The target is a U1-type domain-containing protein from Latimeria chalumnae.

Target sequence: PSKKISSISARGRCAQYPKNIFHESGGFLFCSTCNVPVDYSRKASCDKHLETASHKRKAEALQSEKGREQKVQKTVSELFELTEVFCAANLPLKTLDNVTLKEYLECNLKNVGIIPSLSHLRQFYLPRVFENHVSKMKEKLKI

Starting binder: NIKPVVEMSLDELQRAEPDLFRVSGMAGEAYREFFAAWGKAKSPAERRAAFERLFENLLRYYREFDRRNQ

Predicted structure:
């Protein structure tokens, strides 16, 4: 049987890399980060593209944006839950002005960071806690 | 084994949502008003209005409670 190792296809080259590094379309190999065609005929050309400053800059920017978004989402979720607990326990949000309690919570809740001002909790998180409760009740009542 | 809210008695609801009923009985008044209005409702619009009043009473009640404890 004859095998032409030097005749690799764009699909074949793409398969030599982790998922989502490159993608094949119309017989061409594209960098998924930069969205430009790359010479798939030689692995060295593909590897060289991945080492360019332009590619690295775009890849780092994408990763930083995802990381920042995930951290913000976790913080919002934790503050929402904290506010929800106070409502469910019938505790006034004013209680969070107690330095001992605030510091305990900031040390023991992984993603809360610095607990925001009382005004911010009252104006942003509190309405959303009650909106979520209403949504849950609407779901239950329909069933 | 989770029962739909529409099938819960008042006692069952109070057990499922105990923290909303802990304030000196006044949170219970919001729910009693809601269930009374729900039982009397003759249209989907009246049911929605009863639910909207419950939401406004719960949030408004908590805000007043929070304000009073400044």
């Amino acid at each position: 049987p004859s095998k032409k190792i030097s005749s690799i296809s764009a699909r074949g080259r793409c398969a030599q890399y982790p998922k989502n590094i490159f993608h094949e379309s119309g017989g061409f190999l594209f960098c998924s980060t930069c969205n430009v065609p790359v010479d798939y005929s030689r692995k060295a050309s593909c590897d060289k593209h991945l080492e360019t400053a332009s590619h690295k800059r775009k890849a780092e920017a994408l990763q930083s944006e995802k990381g920042r978004e995930q951290k913000v989402q976790k913080t919002v979720s934790e503050l929402f839950e904290l506010t929800e607990v106070f409502c469910a326990a019938n505790l006034p949000l004013k209680t969070l002005d107690n330095v001992t309690l605030k510091e305990y919570l900031e040390c023991n809740l992984k993603n809360v960071g610095i607990i925001p001002s009382l005004s911010h909790l009252r104006q942003f998180y509190l309405p959303r806690v009650f909106e979520n409760h209403v949504s849950k009740m609407k779901e239950k009542l329909k069933i | 084994n989770i029962k739909p809210v529409v099938e819960m008695s008042l006692d069952e609801l109070q057990r499922a949502e105990p923290d909303l009923f802990r304030v000196s009985g006044m949170a219970g008044e919001a729910y009693r008003e809601f269930f009374a209005a729900w039982g009397k409702a003759k249209s989907p619009a009246e049911r929605r209005a009863a639910f909207e009043r419950l939401f406004e009473n719960l949030l408004r009640y908590y805000r007043e409670f929070d304000r009073r404890n400044q």

All structures here are computed, and every effect on binding is an estimate that no experiment has tested.

## Round 1

Q: Leu54, in binder helix 4, rests against the target's Met137. What does p.Leu54Lys do?

A: Predicted binding is far weaker, so the starting design remains the incumbent. The variant cannot be placed reliably on the target, probably because a charge is costly to bury beside methionine.

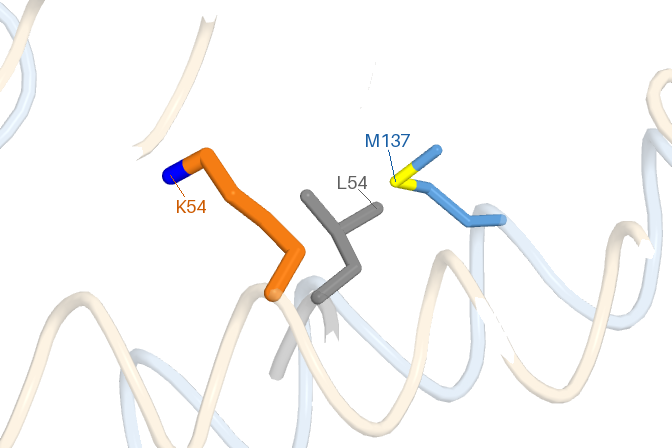
The swap p.Leu54Lys on the earlier pose, with the old side chain gray, the new one orange and target Met137 blue. Here and below, any dashes link polar atoms that lie close in one sampled model; some don't hold up in repeat predictions, and the text doesn't count them.

## Round 2

Q: In binder helix 4, Leu58 grazes target Phe130 and His133, and Asp66 forms a salt bridge with target Arg122. How does p.Leu58Tyr with p.Asp66Ile fare?

A: The pair greatly underperforms the incumbent in silico. No dependable binding mode emerges; crowding by tyrosine or loss of the salt bridge could be responsible.

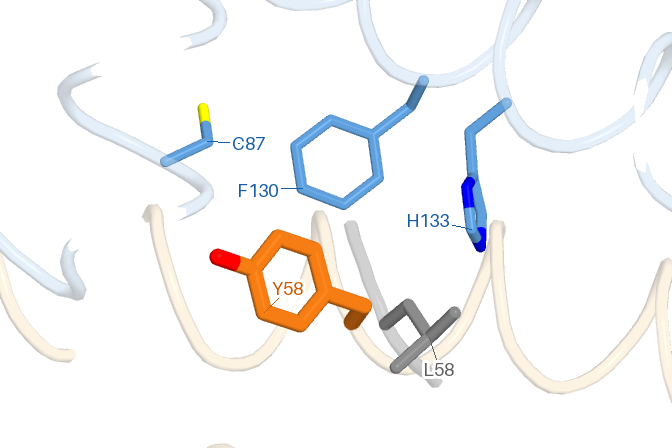
The swap p.Leu58Tyr on the earlier pose, with target Cys87, Phe130 and His133.

## Round 3

Q: Tyr31, in binder helix 3, hydrogen-bonds to target His133 and touches Met137. What if p.Tyr31Phe accompanies p.Asp66Gly, which replaces the partner of target Arg122?

A: The combination is computed to be highly unfavorable, and its placement is uncertain. Both swaps remove polar groups that engaged the target, and glycine may also loosen the helix.

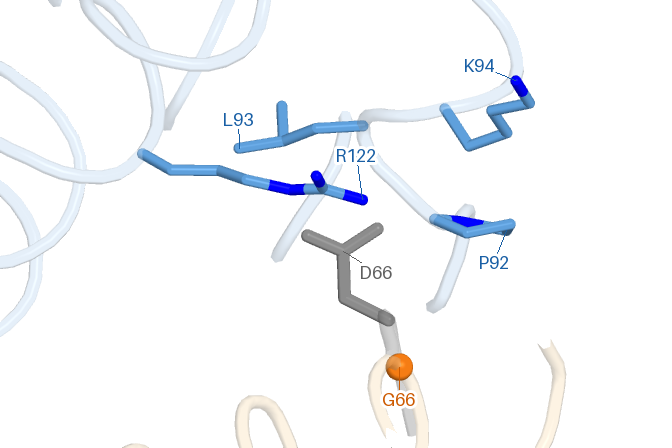
The swap p.Asp66Gly on the earlier pose, with target Pro92, Leu93, Lys94 and Arg122.

## Round 4

Q: Ile2, in the binder's opening loop, has no consistent target contact. What follows from p.Ile2Glu?

A: The modelled interface improves, making this variant the incumbent. Glu2 only brushes target Lys142, but their opposite charges may help. Binder Leu13 and Leu58 gain contacts with target Leu141 and Met137, respectively. Binder Asp19 takes over Glu17's salt bridge to target Lys140, while binder Tyr62 leaves target Cys87.

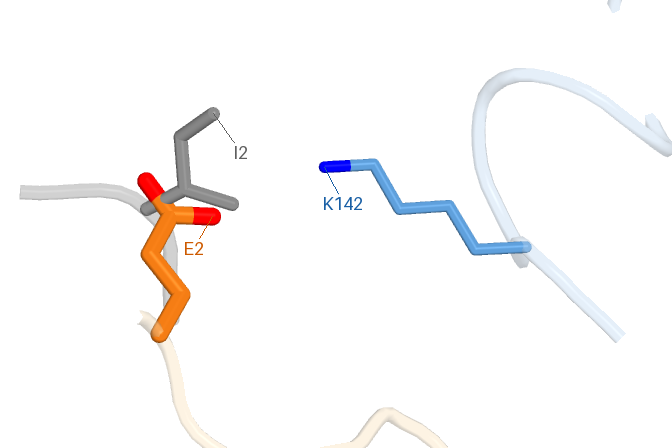
The swap p.Ile2Glu beside target Lys142, with the old binder laid onto the new pose.

## Round 5

Q: Binder loop residue Val6 touches target Ile143, and Leu54 meets target Met137. What is the effect of p.Val6Phe with p.Leu54Ile?

A: The pair is predicted to impair binding and is dropped. Both positions keep their partners, but binder Phe34 loses target Leu141 and binder Leu58 loses target Met137. The altered shapes may disturb neighboring packing.

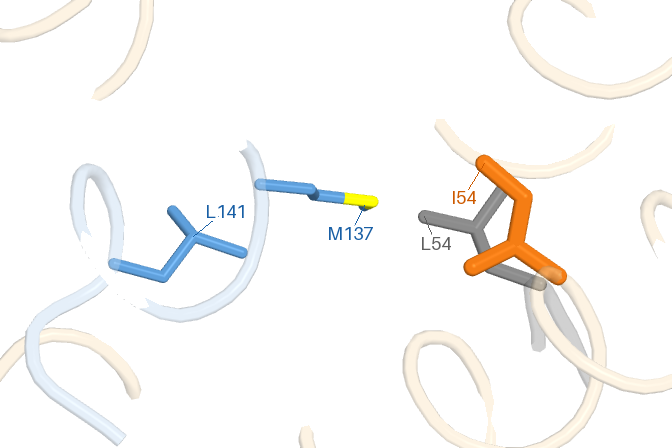
The swap p.Leu54Ile with target Met137 and Leu141.

## Round 6

Q: Leu59, in binder helix 4, lies against target Phe130. How does p.Leu59Trp compare?

A: It underperforms the incumbent in silico. Tryptophan still reaches Phe130, but binder Leu13 and Leu20 lose target Leu141, with Leu20 shifting to target Met137. The bulky ring may nudge the binder out of its fit, despite a restored salt bridge from Glu17 to target Lys140.

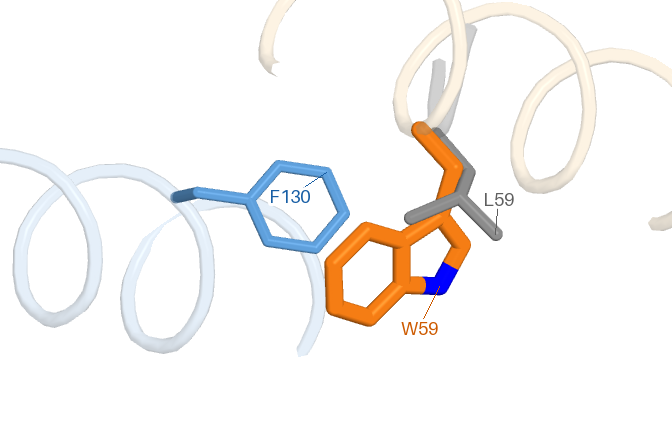
The swap p.Leu59Trp with target Phe130.

## Round 7

Q: Phe55, in binder helix 4, contacts target Val134. What does p.Phe55Tyr change?

A: Predicted binding is about the same, and the incumbent stays. Tyrosine keeps the Val134 contact, suggesting that its hydroxyl is accommodated but adds little.

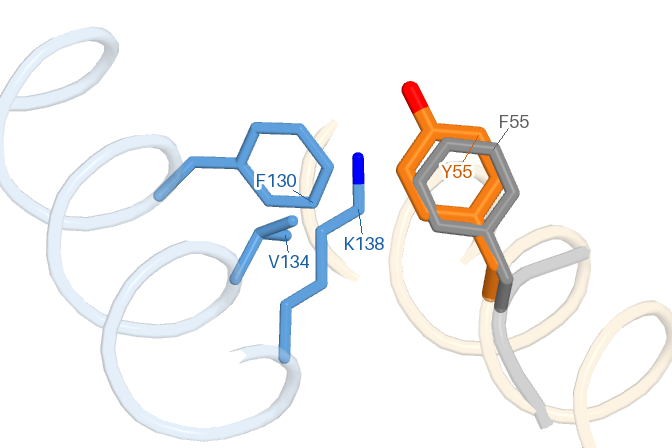
The swap p.Phe55Tyr with target Phe130, Val134 and Lys138.

## Round 8

Q: Binder loop residue Ser24 skims target Ala88. Phe65, in binder helix 4, nestles among target Phe86, Cys87, Asn90, Leu91, Leu93 and Leu126. What happens with p.Ser24Val and p.Phe65Asn?

A: The modelled interface deteriorates sharply, leaving no trustworthy arrangement. Small, polar asparagine probably cannot replace a ring in this largely nonpolar pocket, although the valine may contribute.

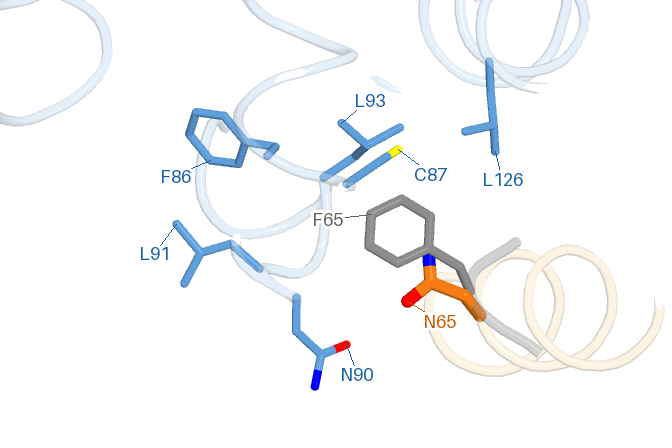
The swap p.Phe65Asn with target Phe86, Cys87, Asn90, Leu91, Leu93 and Leu126.

## Round 9

Q: Leu20, in binder helix 2, touches target Lys140 and Leu141, while binder Phe65 occupies the pocket just described. What about p.Leu20Val with p.Phe65Val?

A: Predicted binding is weaker, so neither is kept. Val20 contacts target Met137 instead, and Val65 retains only target Leu126. Binder Leu13 and Phe34 also lose target Leu141. The smaller side chains likely leave hydrophobic surface uncovered.

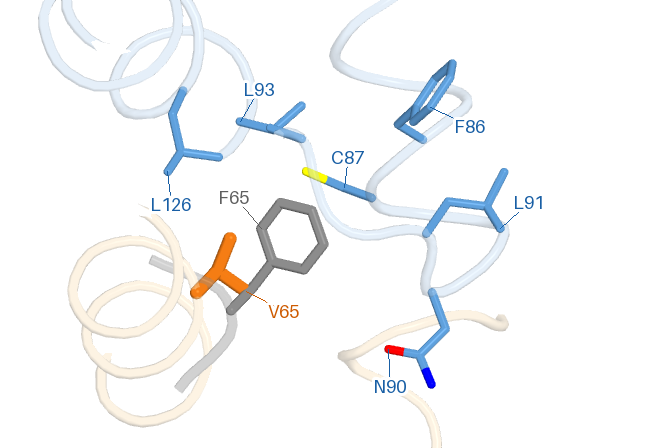
The swap p.Phe65Val with target Phe86, Cys87, Asn90, Leu91, Leu93 and Leu126.

## Round 10

Q: Ala27, in binder helix 3, makes no lasting target contact, and Phe65 sits in its pocket. How do p.Ala27Tyr and p.Phe65Tyr fare together?

A: The variant outperforms the incumbent in silico and replaces it. Tyr27 reaches target Phe130 and His133. Tyr65 contacts target Cys87, Leu91, Pro92, Leu93 and Leu126, and hydrogen-bonds to the Leu91 backbone. Binder Met26 also gains a backbone hydrogen bond with target Cys87. Added aromatic packing and polar anchoring may both help, but their effects cannot be separated.

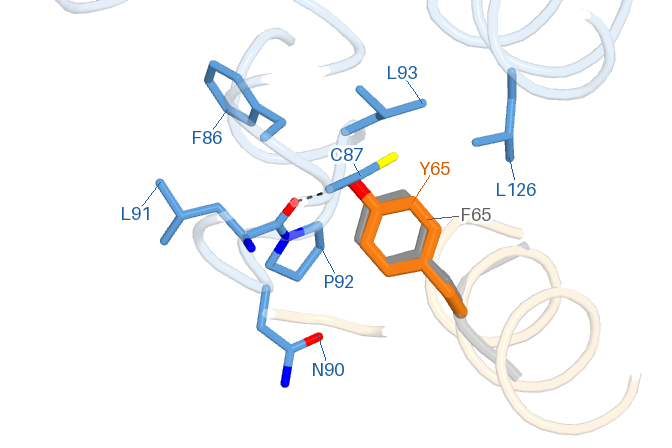
The swap p.Phe65Tyr with target residues including Cys87, Leu91, Pro92, Leu93 and Leu126.

## Round 11

Q: Phe34, in binder helix 3, touches target Leu141, and binder Leu58 lies against target Phe130 and His133. What results from p.Phe34Ile with p.Leu58His?

A: The swaps are predicted to impair binding severely and are discarded. With no reliable complex to inspect, one can only suspect that polar histidine suits this site poorly or that isoleucine leaves a gap.

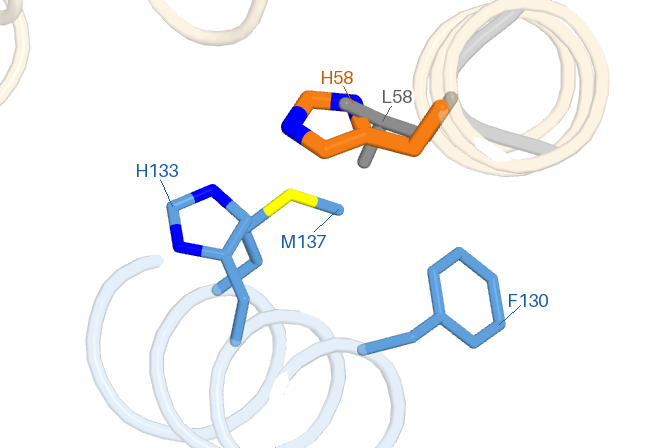
The swap p.Leu58His with target Phe130, His133 and Met137.

## Round 12

Q: Binder loop residue Glu17 forms a salt bridge with target Lys140. Binder Asp66 pairs with target Arg122 and touches Leu126. What do p.Glu17Tyr and p.Asp66Leu do?

A: The modelled interface deteriorates, and the incumbent stands. Tyr17 contacts target Lys140 and Leu141 and hydrogen-bonds to the Lys140 backbone, while Leu66 keeps target Leu126. These contacts apparently fail to compensate for the lost charge pairing.

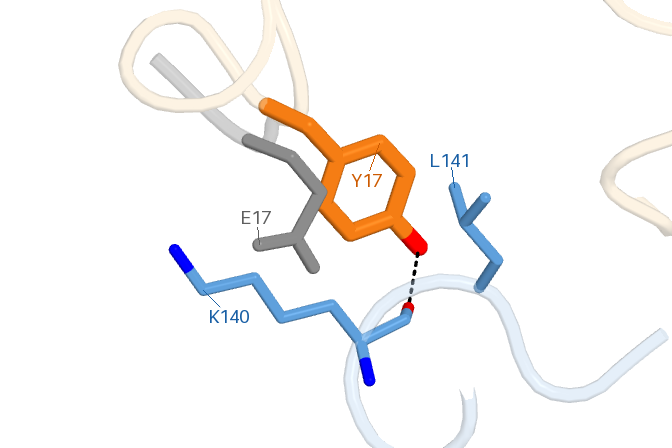
The swap p.Glu17Tyr with target Lys140 and Leu141.

## Round 13

Q: Asp19, in binder helix 2, now only grazes target Lys140. Binder loop residue Met26 touches target Cys87 and bonds to it backbone to backbone. How does p.Asp19Tyr with p.Met26Asn compare?

A: Predicted binding is essentially unchanged, and neither swap is kept. Tyr19 finds no steady partner, and Asn26 moves to target Ala88. Binder Tyr27 and Tyr61 gain hydrogen bonds to the target backbone as Ser24 loses its own, so gains and losses may cancel.

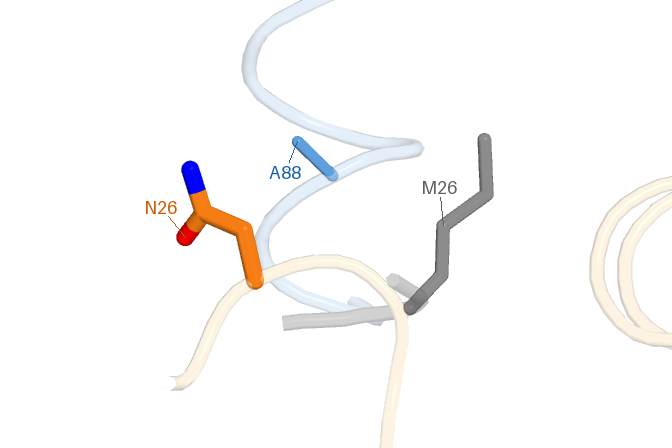
The swap p.Met26Asn beside target Ala88, with the old binder laid onto the new pose.

## Round 14

Q: In binder helix 4, Phe51 touches target Met137, Leu141 and Ile143, and Leu59 meets target Phe130. What follows from p.Phe51Ile with p.Leu59Phe?

A: The pair is computed to be favorable and joins the incumbent. Ile51 keeps only target Leu141, which binder Phe55 now reaches and Leu20 leaves. Phe59 stays on target Phe130. It may offer aromatic packing without tryptophan's bulk, though neither swap is tested alone.

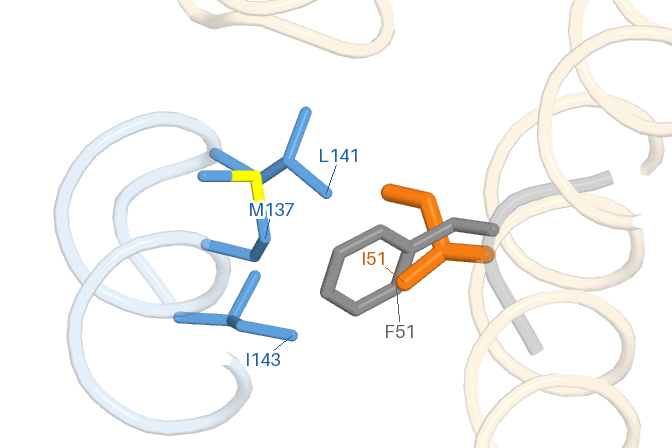
The swap p.Phe51Ile with target Met137, Leu141 and Ile143.

## Round 15

Q: Binder Tyr27 covers target Phe130 and His133, while Tyr62, in binder helix 4, covers target Leu126, Pro127 and Phe130. What happens with p.Tyr27Ser and p.Tyr62Asn?

A: Predicted binding is much weaker than the incumbent's, and the binder's position becomes uncertain. Short polar side chains probably cannot replace the rings around target Phe130.

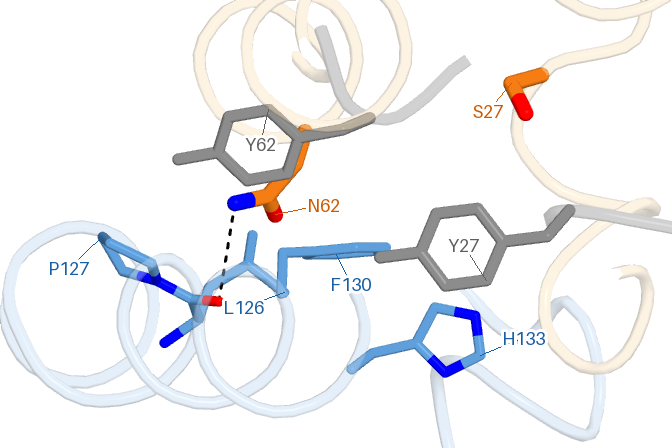
The swaps p.Tyr62Asn and p.Tyr27Ser with target Leu126, Pro127, Phe130 and His133.

## Round 16

Q: Binder Tyr65 fills its pocket and hydrogen-bonds to the backbone of target Leu91. What does p.Tyr65Glu do?

A: The modelled interface deteriorates greatly, so tyrosine stays. Glu65 touches only target Leu126; binder Asp66 loses that residue, and binder Asn69 loses target Pro92. This lone swap isolates position 65 and suggests that the pocket prefers a large ring to a charge.

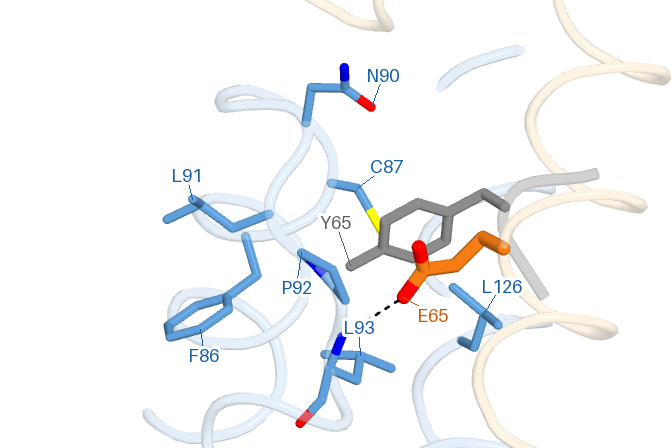
The swap p.Tyr65Glu with target residues including Cys87, Leu91, Pro92, Leu93 and Leu126.

## Round 17

Q: Binder Ser24 hydrogen-bonds to the backbone of target Ala88, and binder Ile51 touches target Leu141. What about p.Ser24Asp with p.Ile51Tyr?

A: The variant roughly matches the incumbent in silico and is not adopted. Asp24 merely brushes Ala88, while Tyr51 reaches target Leu141 and Ile143. Extra packing may offset the lost hydrogen bond.

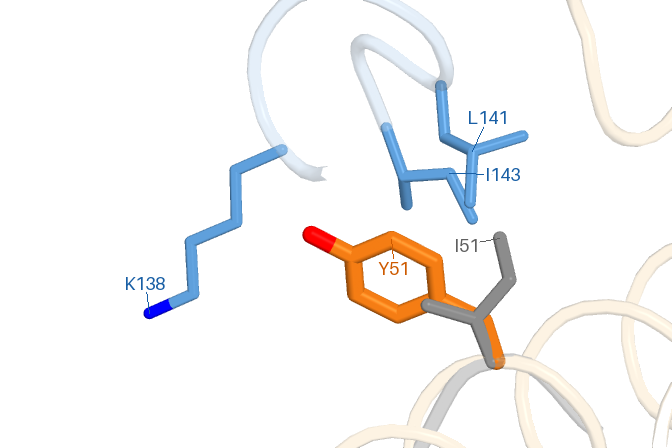
The swap p.Ile51Tyr with target Lys138, Leu141 and Ile143.

## Round 18

Q: Binder Phe55 now spans target Val134, Met137, Lys138, Leu141 and Ile143. How does p.Phe55Leu fare?

A: The swap is computed to be about neutral, and phenylalanine stays. Leu55 retains only target Lys138, but binder Leu20 gains target Lys140 and Leu141, and binder Leu54 gains target Met137. These leucines may make up the difference.

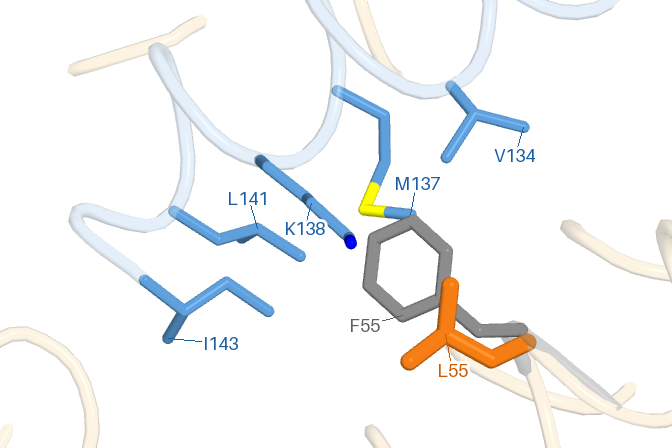
The swap p.Phe55Leu with target Val134, Met137, Lys138, Leu141 and Ile143.

## What the predictions favor

The best design is the incumbent from round 14, carrying p.Ile2Glu, p.Ala27Tyr, p.Phe51Ile, p.Leu59Phe and p.Phe65Tyr. Its interface is modelled with confidence, and its predicted binding is far stronger than the starting binder's.

Final binder: NEKPVVEMSLDELQRAEPDLFRVSGMYGEAYREFFAAWGKAKSPAERRAAIERLFENLFRYYREYDRRNQ

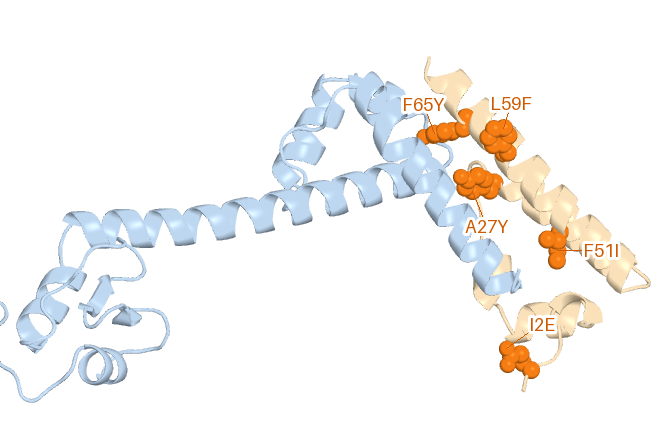
The final complex, with the target pale blue, the binder pale orange and side chains that differ from the start as orange spheres.

The predictions favor an aromatic ring at binder position 65, where tyrosine both fills the pocket and bonds to the backbone of target Leu91. They also favor broad coverage of the target's helical face from Leu126 to Leu141, supplied by binder Tyr27, Tyr31, Phe34, Leu58, Phe59 and Tyr62, though this evidence comes mostly from paired swaps. Leucine is preferred at binder position 54, while positions 51 and 55 tolerate several aliphatic or aromatic side chains.

Around this core, acidic residues are favored: binder Glu2, Glu17 and Asp66 pair with target Lys142, Lys140 and Arg122, respectively, in the final model. The predictions argue against lysine at binder position 54, tryptophan at 59 and glutamate at 65. Paired swaps also warn against small side chains at 62 or 65, tyrosine or histidine at 58, and removing the charge at 66.